Minibinder design against a bacterial DUF4376 domain-containing protein

The binder covers a mostly helical surface of the target, where nonpolar side chains mix with polar ones beside a short stretch of loop.

Target sequence: IISYEIKEKTLEELKELKLEELKAIKEEKLLFMPFKNTTFQIDTEAKINISGKVSEIMLANLNNTPLENIAWIDKDNKIITLNKEEFLEFGVGIAKYTESIIFKNDELRNKVKNATSLEELNLIAWESEK

Starting binder, 89 residues: SEEEREKYFEEGIELIEELIELMMSFLASEEAVEELLEEFKDFLKKVEESESKEDIQELAIDFAKAINKIFEREAREERERRRRRRRRR

In silico complex, binder last:
């Protein structure tokens, strides 16, 4: 058996694999957000639906027939009832959540680029911070 | 009473402003944000000039349609960008 024919990956090759792993995790996290004991889709189509509901709420308020409860569907198609304040909190939370995911990914990518050893690289993970 | 109606209307406008800011935060392009703001300004001007609640309902429906159009265009552009990235891979 000629063991030198089995090439170990270089640190730079392992960095590229880690960057791809981090990218896949980021992309999934940008599609779903935890909120109020469940998880909601927050992709581009969800934002269209949210904007439509916002328009409906505005119309109801202008006509003195305010909507008090808003039915929204989580990622598992369960109906979750939110009041107006919870729905606004949900929507505002999407922007903050999205920004936090983007910034954390950027920080993790920088740690990967700056790593000088395999040991250092292996400590870099999305779930390593609380 | 007239006083209660005016207070309710003012609280509704404050809510609408918060909701518009939320929608602006969902838009990626400066052009879309400017377009949303122009639609909102036009809506408010027409509401101020309005003589009846039925007119305001029509204005709100027209505004909602304009908002949906902006967001649908943004969604289409985002799907197109994702297709290009997948083809490169």
């Amino acid at each position: 058996i000629i063991s030198y024919e089995i090439k170990e990956k270089t640190l730079e090759e392992l960095k590229e694999l880690k960057l791809e792993e981090l990218k896949a995790i980021k992309e999934e996290k940008l599609l779903f957000m935890p909120f109020k004991n469940t998880t909601f889709q927050i992709d581009t189509e969800a934002k269209i639906n949210i904007s439509g509901k916002v328009s409906e709420i505005m119309l109801a308020n202008l006509n003195n027939t305010p909507l008090e409860n808003i039915a929204w569907i989580d990622k598992d198609n369960k109906i979750i009832t939110l009041n107006k304040e919870e729905f606004l909190e949900f929507g505002v939370g999407i922007a903050k959540y999205t920004e936090s995911i983007i910034f954390k990914n950027d920080e993790l990518r920088n740690k990967v680029k700056n790593a000088t050893s395999l040991e250092e690289l292996n400590l870099i993970a999305w779930e390593s911070e609380k | 009473s007239e006083e209660e109606r005016e207070k309710y209307f003012e609280e509704g406008i404050e809510l609408i402003e918060e909701l518009i800011e939320l929608m602006m935060s969902f838009l990626a392009s400066e052009e879309a944000v400017e377009e949303l703001l122009e639609e909102f300004k036009d809506f408010l001007k027409k509401v101020e000039e309005s003589e009846s609640k039925e007119d305001i309902q029509e204005l709100a429906i027209d505004f909602a349609k304009a908002i949906n159009k902006i967001f649908e265009r943004e969604a289409r552009e985002e799907r197109e960008r994702r297709r290009r990235r997948r083809r490169r891979r």

All structures and binding outcomes here are computed, not measured. Each mutant is compared with the baseline, the best design so far. Swaps are always in the binder, which begins without a reliably modelled position on the target.

1. S25E puts a negative charge in the binder's first helix, where Ser25 has no assignable contacts. The swap is predicted to weaken binding and is dropped. The mutant has no reliable placement either, so contacts cannot explain the loss.

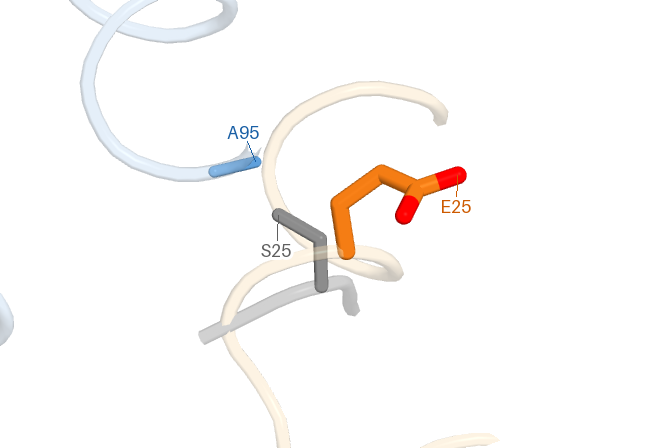
S25E near target Ala95, with the old side chain gray, the new one orange and target residues blue. Throughout, dashed lines are the polar contacts of just the one model drawn; the text follows the consensus of the predictions, so the two can differ.

2. I20S trades a nonpolar side chain in the same helix, also without known partners, for a small polar one. Predicted binding holds, and the baseline stays. The placement remains uncertain, so this says little about the position.

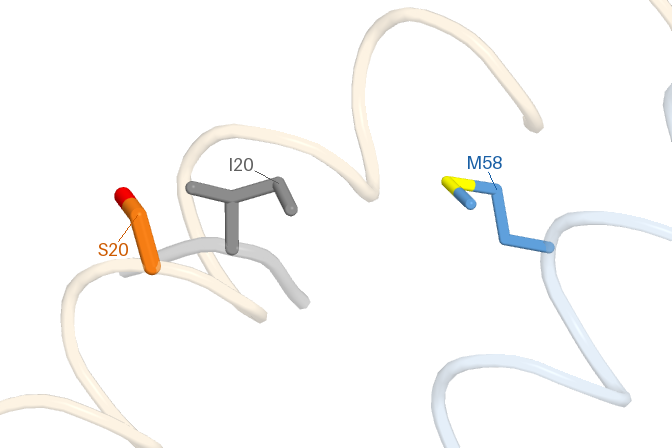
I20S near target Met58.

3. L19I moves a side-chain branch closer to the backbone in the first helix, where Leu19's contacts are undefined. With this swap, the binder's hold on the target is expected to tighten greatly, and the mutant becomes the baseline. The binder now has a well-defined position, with Ile19 against target Val54 and Met58. Since leucine and isoleucine are similarly hydrophobic, shape is the likely cause.

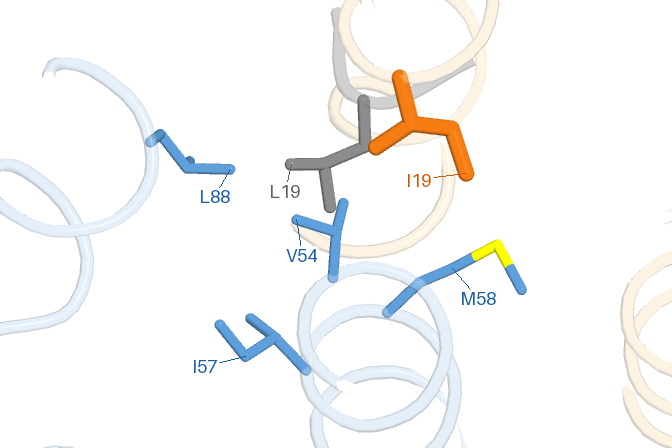
L19I among target Val54, Ile57, Met58 and Leu88.

4. L22Y replaces a first-helix leucine that rests on target Gly91 and Val92. The modelled interface is far less stable, and Leu22 stays. The binder loses its defined position. Glycine lets a neighbouring helix come close, and a tyrosine ring probably needs more room than that allows.

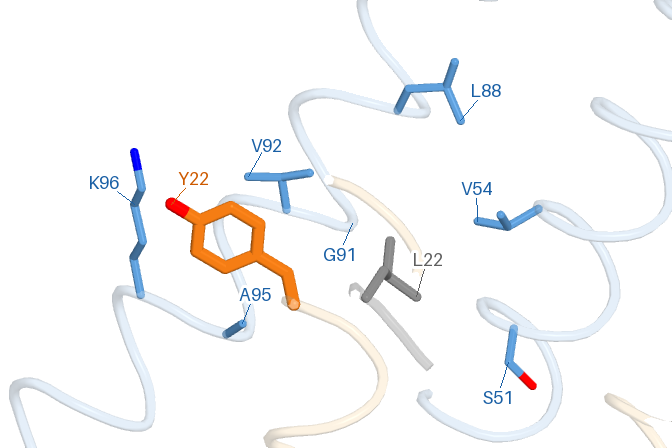
L22Y with target Val54, Leu88, Gly91, Val92 and Ala95.

5. F26L removes a first-helix ring that touches target Lys47, Ile50, Gly91 and Ile94. This mutant is predicted to bind much more strongly and becomes the baseline. Leu26 keeps only Ile94, but binder Leu22 and Met23 gain target Val54, and binder Glu72 reaches target Ile48. The smaller side chain may let the rest of the binder settle closer.

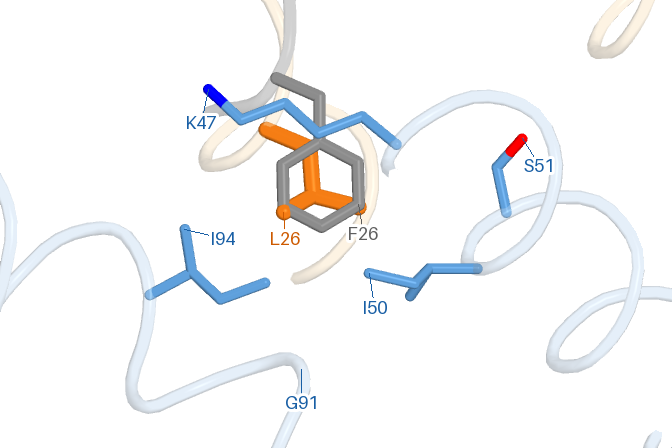
F26L with target Lys47, Ile50, Gly91 and Ile94.

6. L26W puts a double ring where Leu26 meets target Ile94. The swap severely undermines the predicted interaction and is discarded. No reliable placement remains. Together with the phenylalanine result, this suggests that the site has little room for bulk.

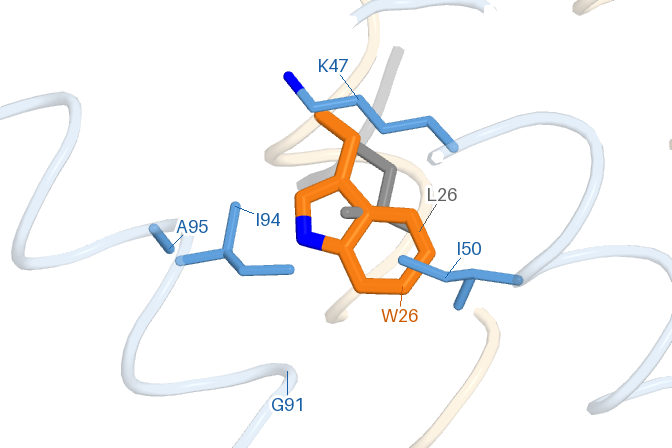
L26W with target Lys47, Ile50, Gly91 and Ile94.

7. Y8N lies early in the first helix, where Tyr8 makes a backbone hydrogen bond with target Asn61 and leans on the loop residues Asn64 and Pro66. The swap improves predicted binding and joins the baseline. Asn8 keeps the Asn61 bond and the Pro66 contact, and adds a hydrogen bond to Asn64. A short amide plausibly suits this polar edge better than a ring.

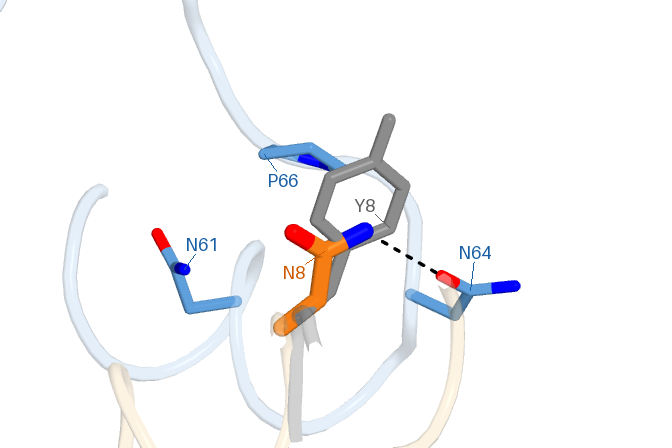
Y8N beside target Asn61, Asn64 and Pro66.

8. I19Q places a polar amide where Ile19 sits against target Val54 and Met58. Computed binding worsens, so Ile19 stays. Gln19 keeps Val54 but loses Met58, and binder Glu78 no longer rests on target Thr44. A longer, flexible, polar side chain is probably a poor match for this nonpolar patch.

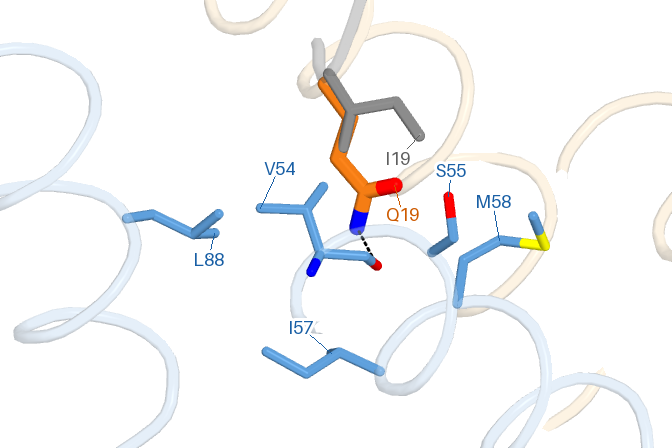
I19Q with target Val54, Ser55, Ile57 and Met58.

9. L22I, M23Q, A64H and R82F come together. In the first helix, Leu22 touches target Val54, Gly91 and Val92, and Met23 touches Ser51 and Val54. In the third, Ala64 grazes target Ser55 and Leu59, while Arg82 has no lasting partner. With these swaps, the binder's hold is expected to tighten, and all four enter the baseline.

Ile22 exchanges target Val54 for Leu88. Gln23 keeps methionine's contacts and adds hydrogen bonds to target Ser55 and to Ser51, including its backbone. His64 lies against target Gly52, Ser55 and Leu59 and also hydrogen-bonds to Ser55. Phe82 makes no lasting contact. Binder Leu26 gains target Ile50, while binder Leu15 loses target Asn61. Pairing the serine hydroxyls may help, but no single swap can be credited.

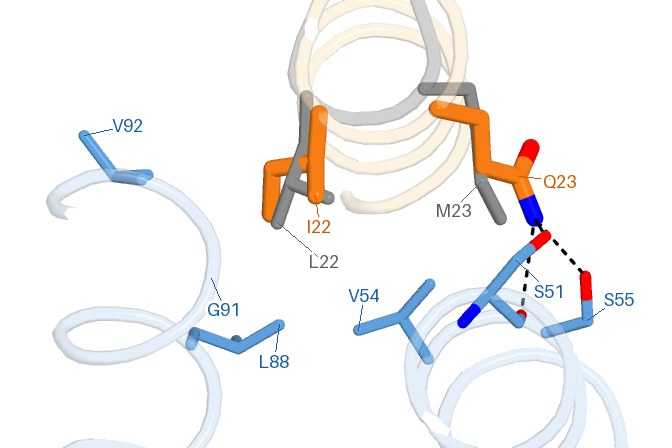
L22I and M23Q with target Ser51, Val54, Ser55, Leu88, Gly91 and Val92.

10. I19T shortens the side chain touching target Val54 and Met58 and gives it a hydroxyl. The modelled interface is about as stable as before, and the baseline keeps Ile19. Thr19 retains only Val54. Binder Gln23 loses target Val54 and binder Ala60 loses target Met58, while binder Leu15, Glu18 and Ile22 gain target Asn61, Leu88 and Val54, respectively. Glutamine also lost Met58, so that contact alone cannot explain the pattern. Threonine shares isoleucine's branch next to the backbone, which leucine and glutamine lack, and this may be what counts.

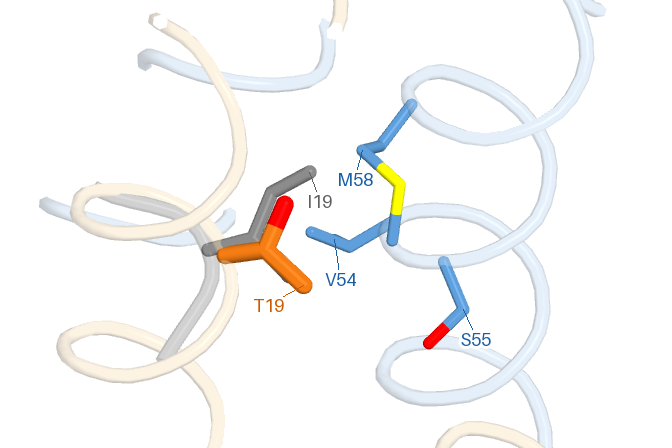
I19T with target Val54, Ser55 and Met58.

11. I61S shrinks a third-helix residue that only brushes target Leu59. This mutant is predicted to bind about as strongly as the baseline and is not carried forward. Ser61 brushes Leu59 too, so the position probably contributes little to the interface.

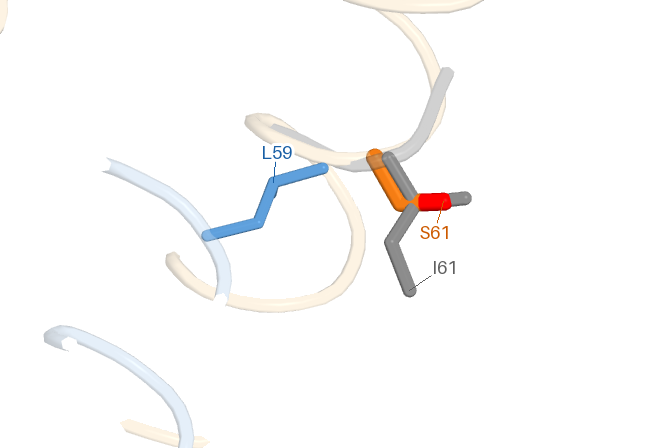
I61S near target Leu59.

12. G12M adds a long side chain in the first helix, where Gly12 lightly touches target Met58, Asn61 and Leu62. The swap undermines the predicted interaction, and Gly12 stays. Met12 rests on Leu62, and binder Leu15 and Glu18 gain target Asn61 and Leu88. However, binder Asn8 loses its hydrogen bonds to target Asn61 and Asn64, and binder Arg5 leaves Asn64. The added bulk may push this end of the helix away.

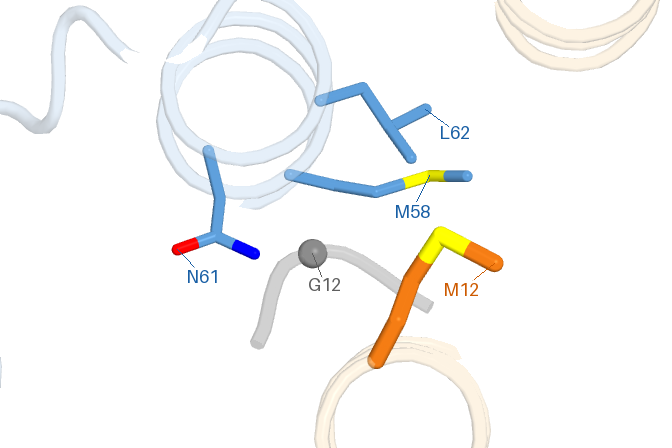
G12M with target Met58, Asn61 and Leu62.

13. F9L removes a first-helix ring that lies on target Leu62. The swap weakens predicted binding and is dropped. Leu9 only skims target Asn61 and Leu62. Binder Ile13 also loses Leu62, and binder Leu15 and Ala60 lose target Met58. The ring's reach probably helps seat its neighbours.

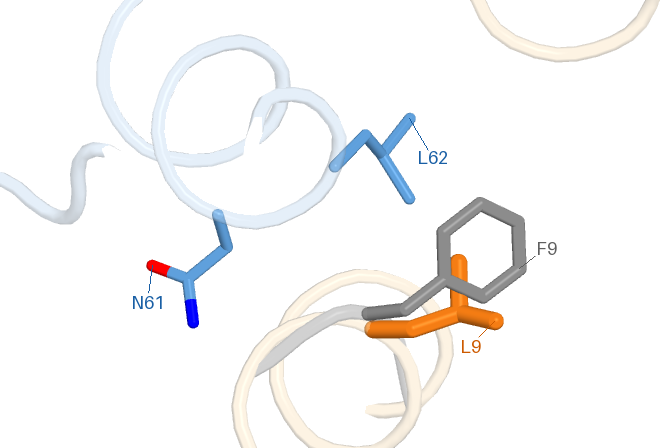
F9L beside target Asn61 and Leu62.

14. L26R introduces a long, charged side chain where Leu26 now touches target Lys47, Ile50 and Ile94. Computed binding worsens sharply, and Leu26 stays. The mutant has no dependable placement. Arginine is probably too large, and it would bring a positive charge close to target Lys47 in largely nonpolar surroundings.

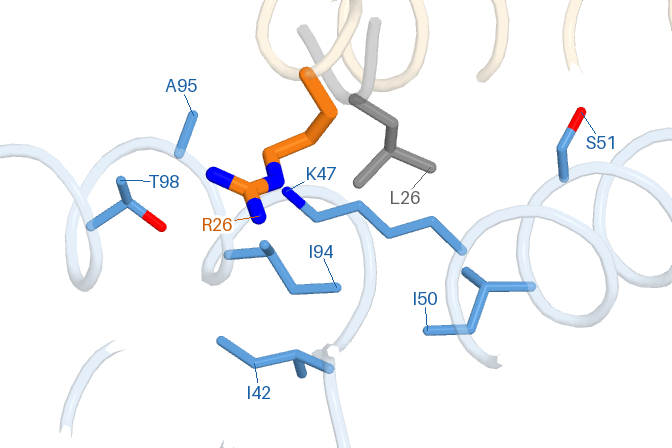
L26R laid onto the earlier design's pose, with target Lys47, Ile50, Ile94 and Ala95.

15. E78D shortens a third-helix acid that touches and hydrogen-bonds to target Thr44. With this swap, the binder's grip is expected to hold, and the baseline is unchanged. Asp78 makes the same contacts, suggesting that either length can reach the threonine.

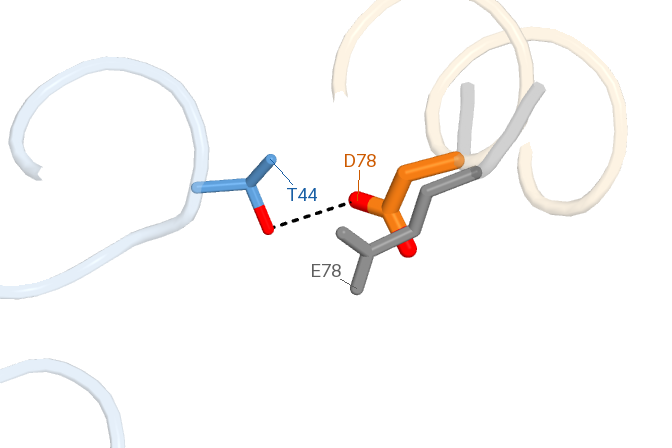
E78D beside target Thr44.

16. F9E puts an acid in place of the ring on target Leu62. The modelled interface is less stable, and Phe9 stays. Glu9 finds no lasting partner, binder Asn8 loses its hydrogen bonds to target Asn61 and Asn64, and binder Arg5 leaves Asn64. Binder Leu15, Glu18 and Phe43 gain target Asn61, Leu88 and Met58, respectively, evidently without compensating. As with leucine, losing the ring seems to loosen this part of the helix.

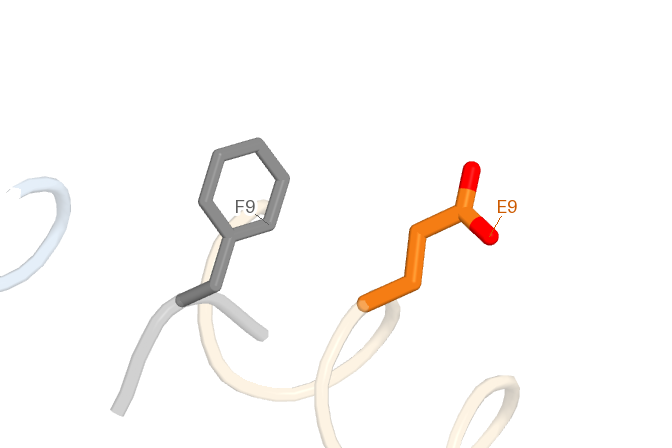
F9E with the old binder laid onto the new pose and no target residue close enough to be drawn.

The best design overall is mutant 9, carrying Y8N, L19I, L22I, M23Q, F26L, A64H and R82F. It has a confidently modelled interface and far stronger predicted binding than the start.

Final binder: SEEEREKNFEEGIELIEEIIEIQMSLLASEEAVEELLEEFKDFLKKVEESESKEDIQELAIDFHKAINKIFEREAREERERFRRRRRRR

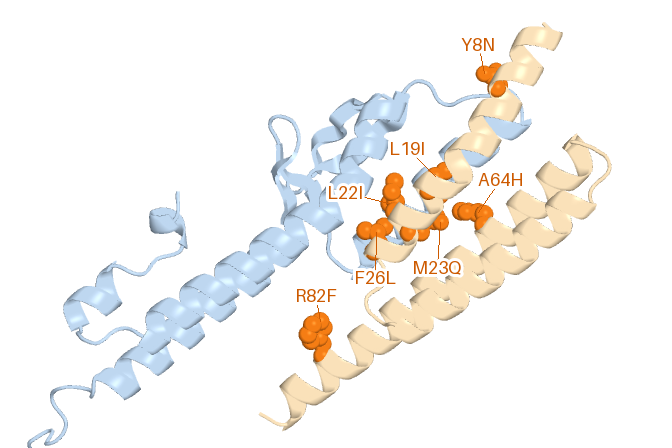
The final complex, with the target pale blue, the binder pale orange and side chains that differ from the start as orange spheres.

Against this target, the predictions favor compact nonpolar side chains along the binder's first helix. Position 19, over target Val54 and Met58, suits isoleucine, with threonine about as good. Position 22, over target Gly91 and Val92, accepts leucine or isoleucine, and position 26, by target Ile50 and Ile94, prefers leucine. Toward the target's loop, they favor a ring at binder position 9 on target Leu62, glycine at 12, and asparagine at 8 to hydrogen-bond with target Asn61 and Asn64.

Binder Gln23 and His64 supply polar partners for the target's serines, though they were tested only within a group of swaps. In the third helix, binder Phe71, Glu72 and Ala75 cover target Ile48 and binder Arg79 forms a salt bridge with target Glu45, all untested, while either acid serves at position 78. The predictions argue against rings at 22 or 26, arginine at 26, leucine or glutamine at 19, bulk at 12, and giving up the ring at 9.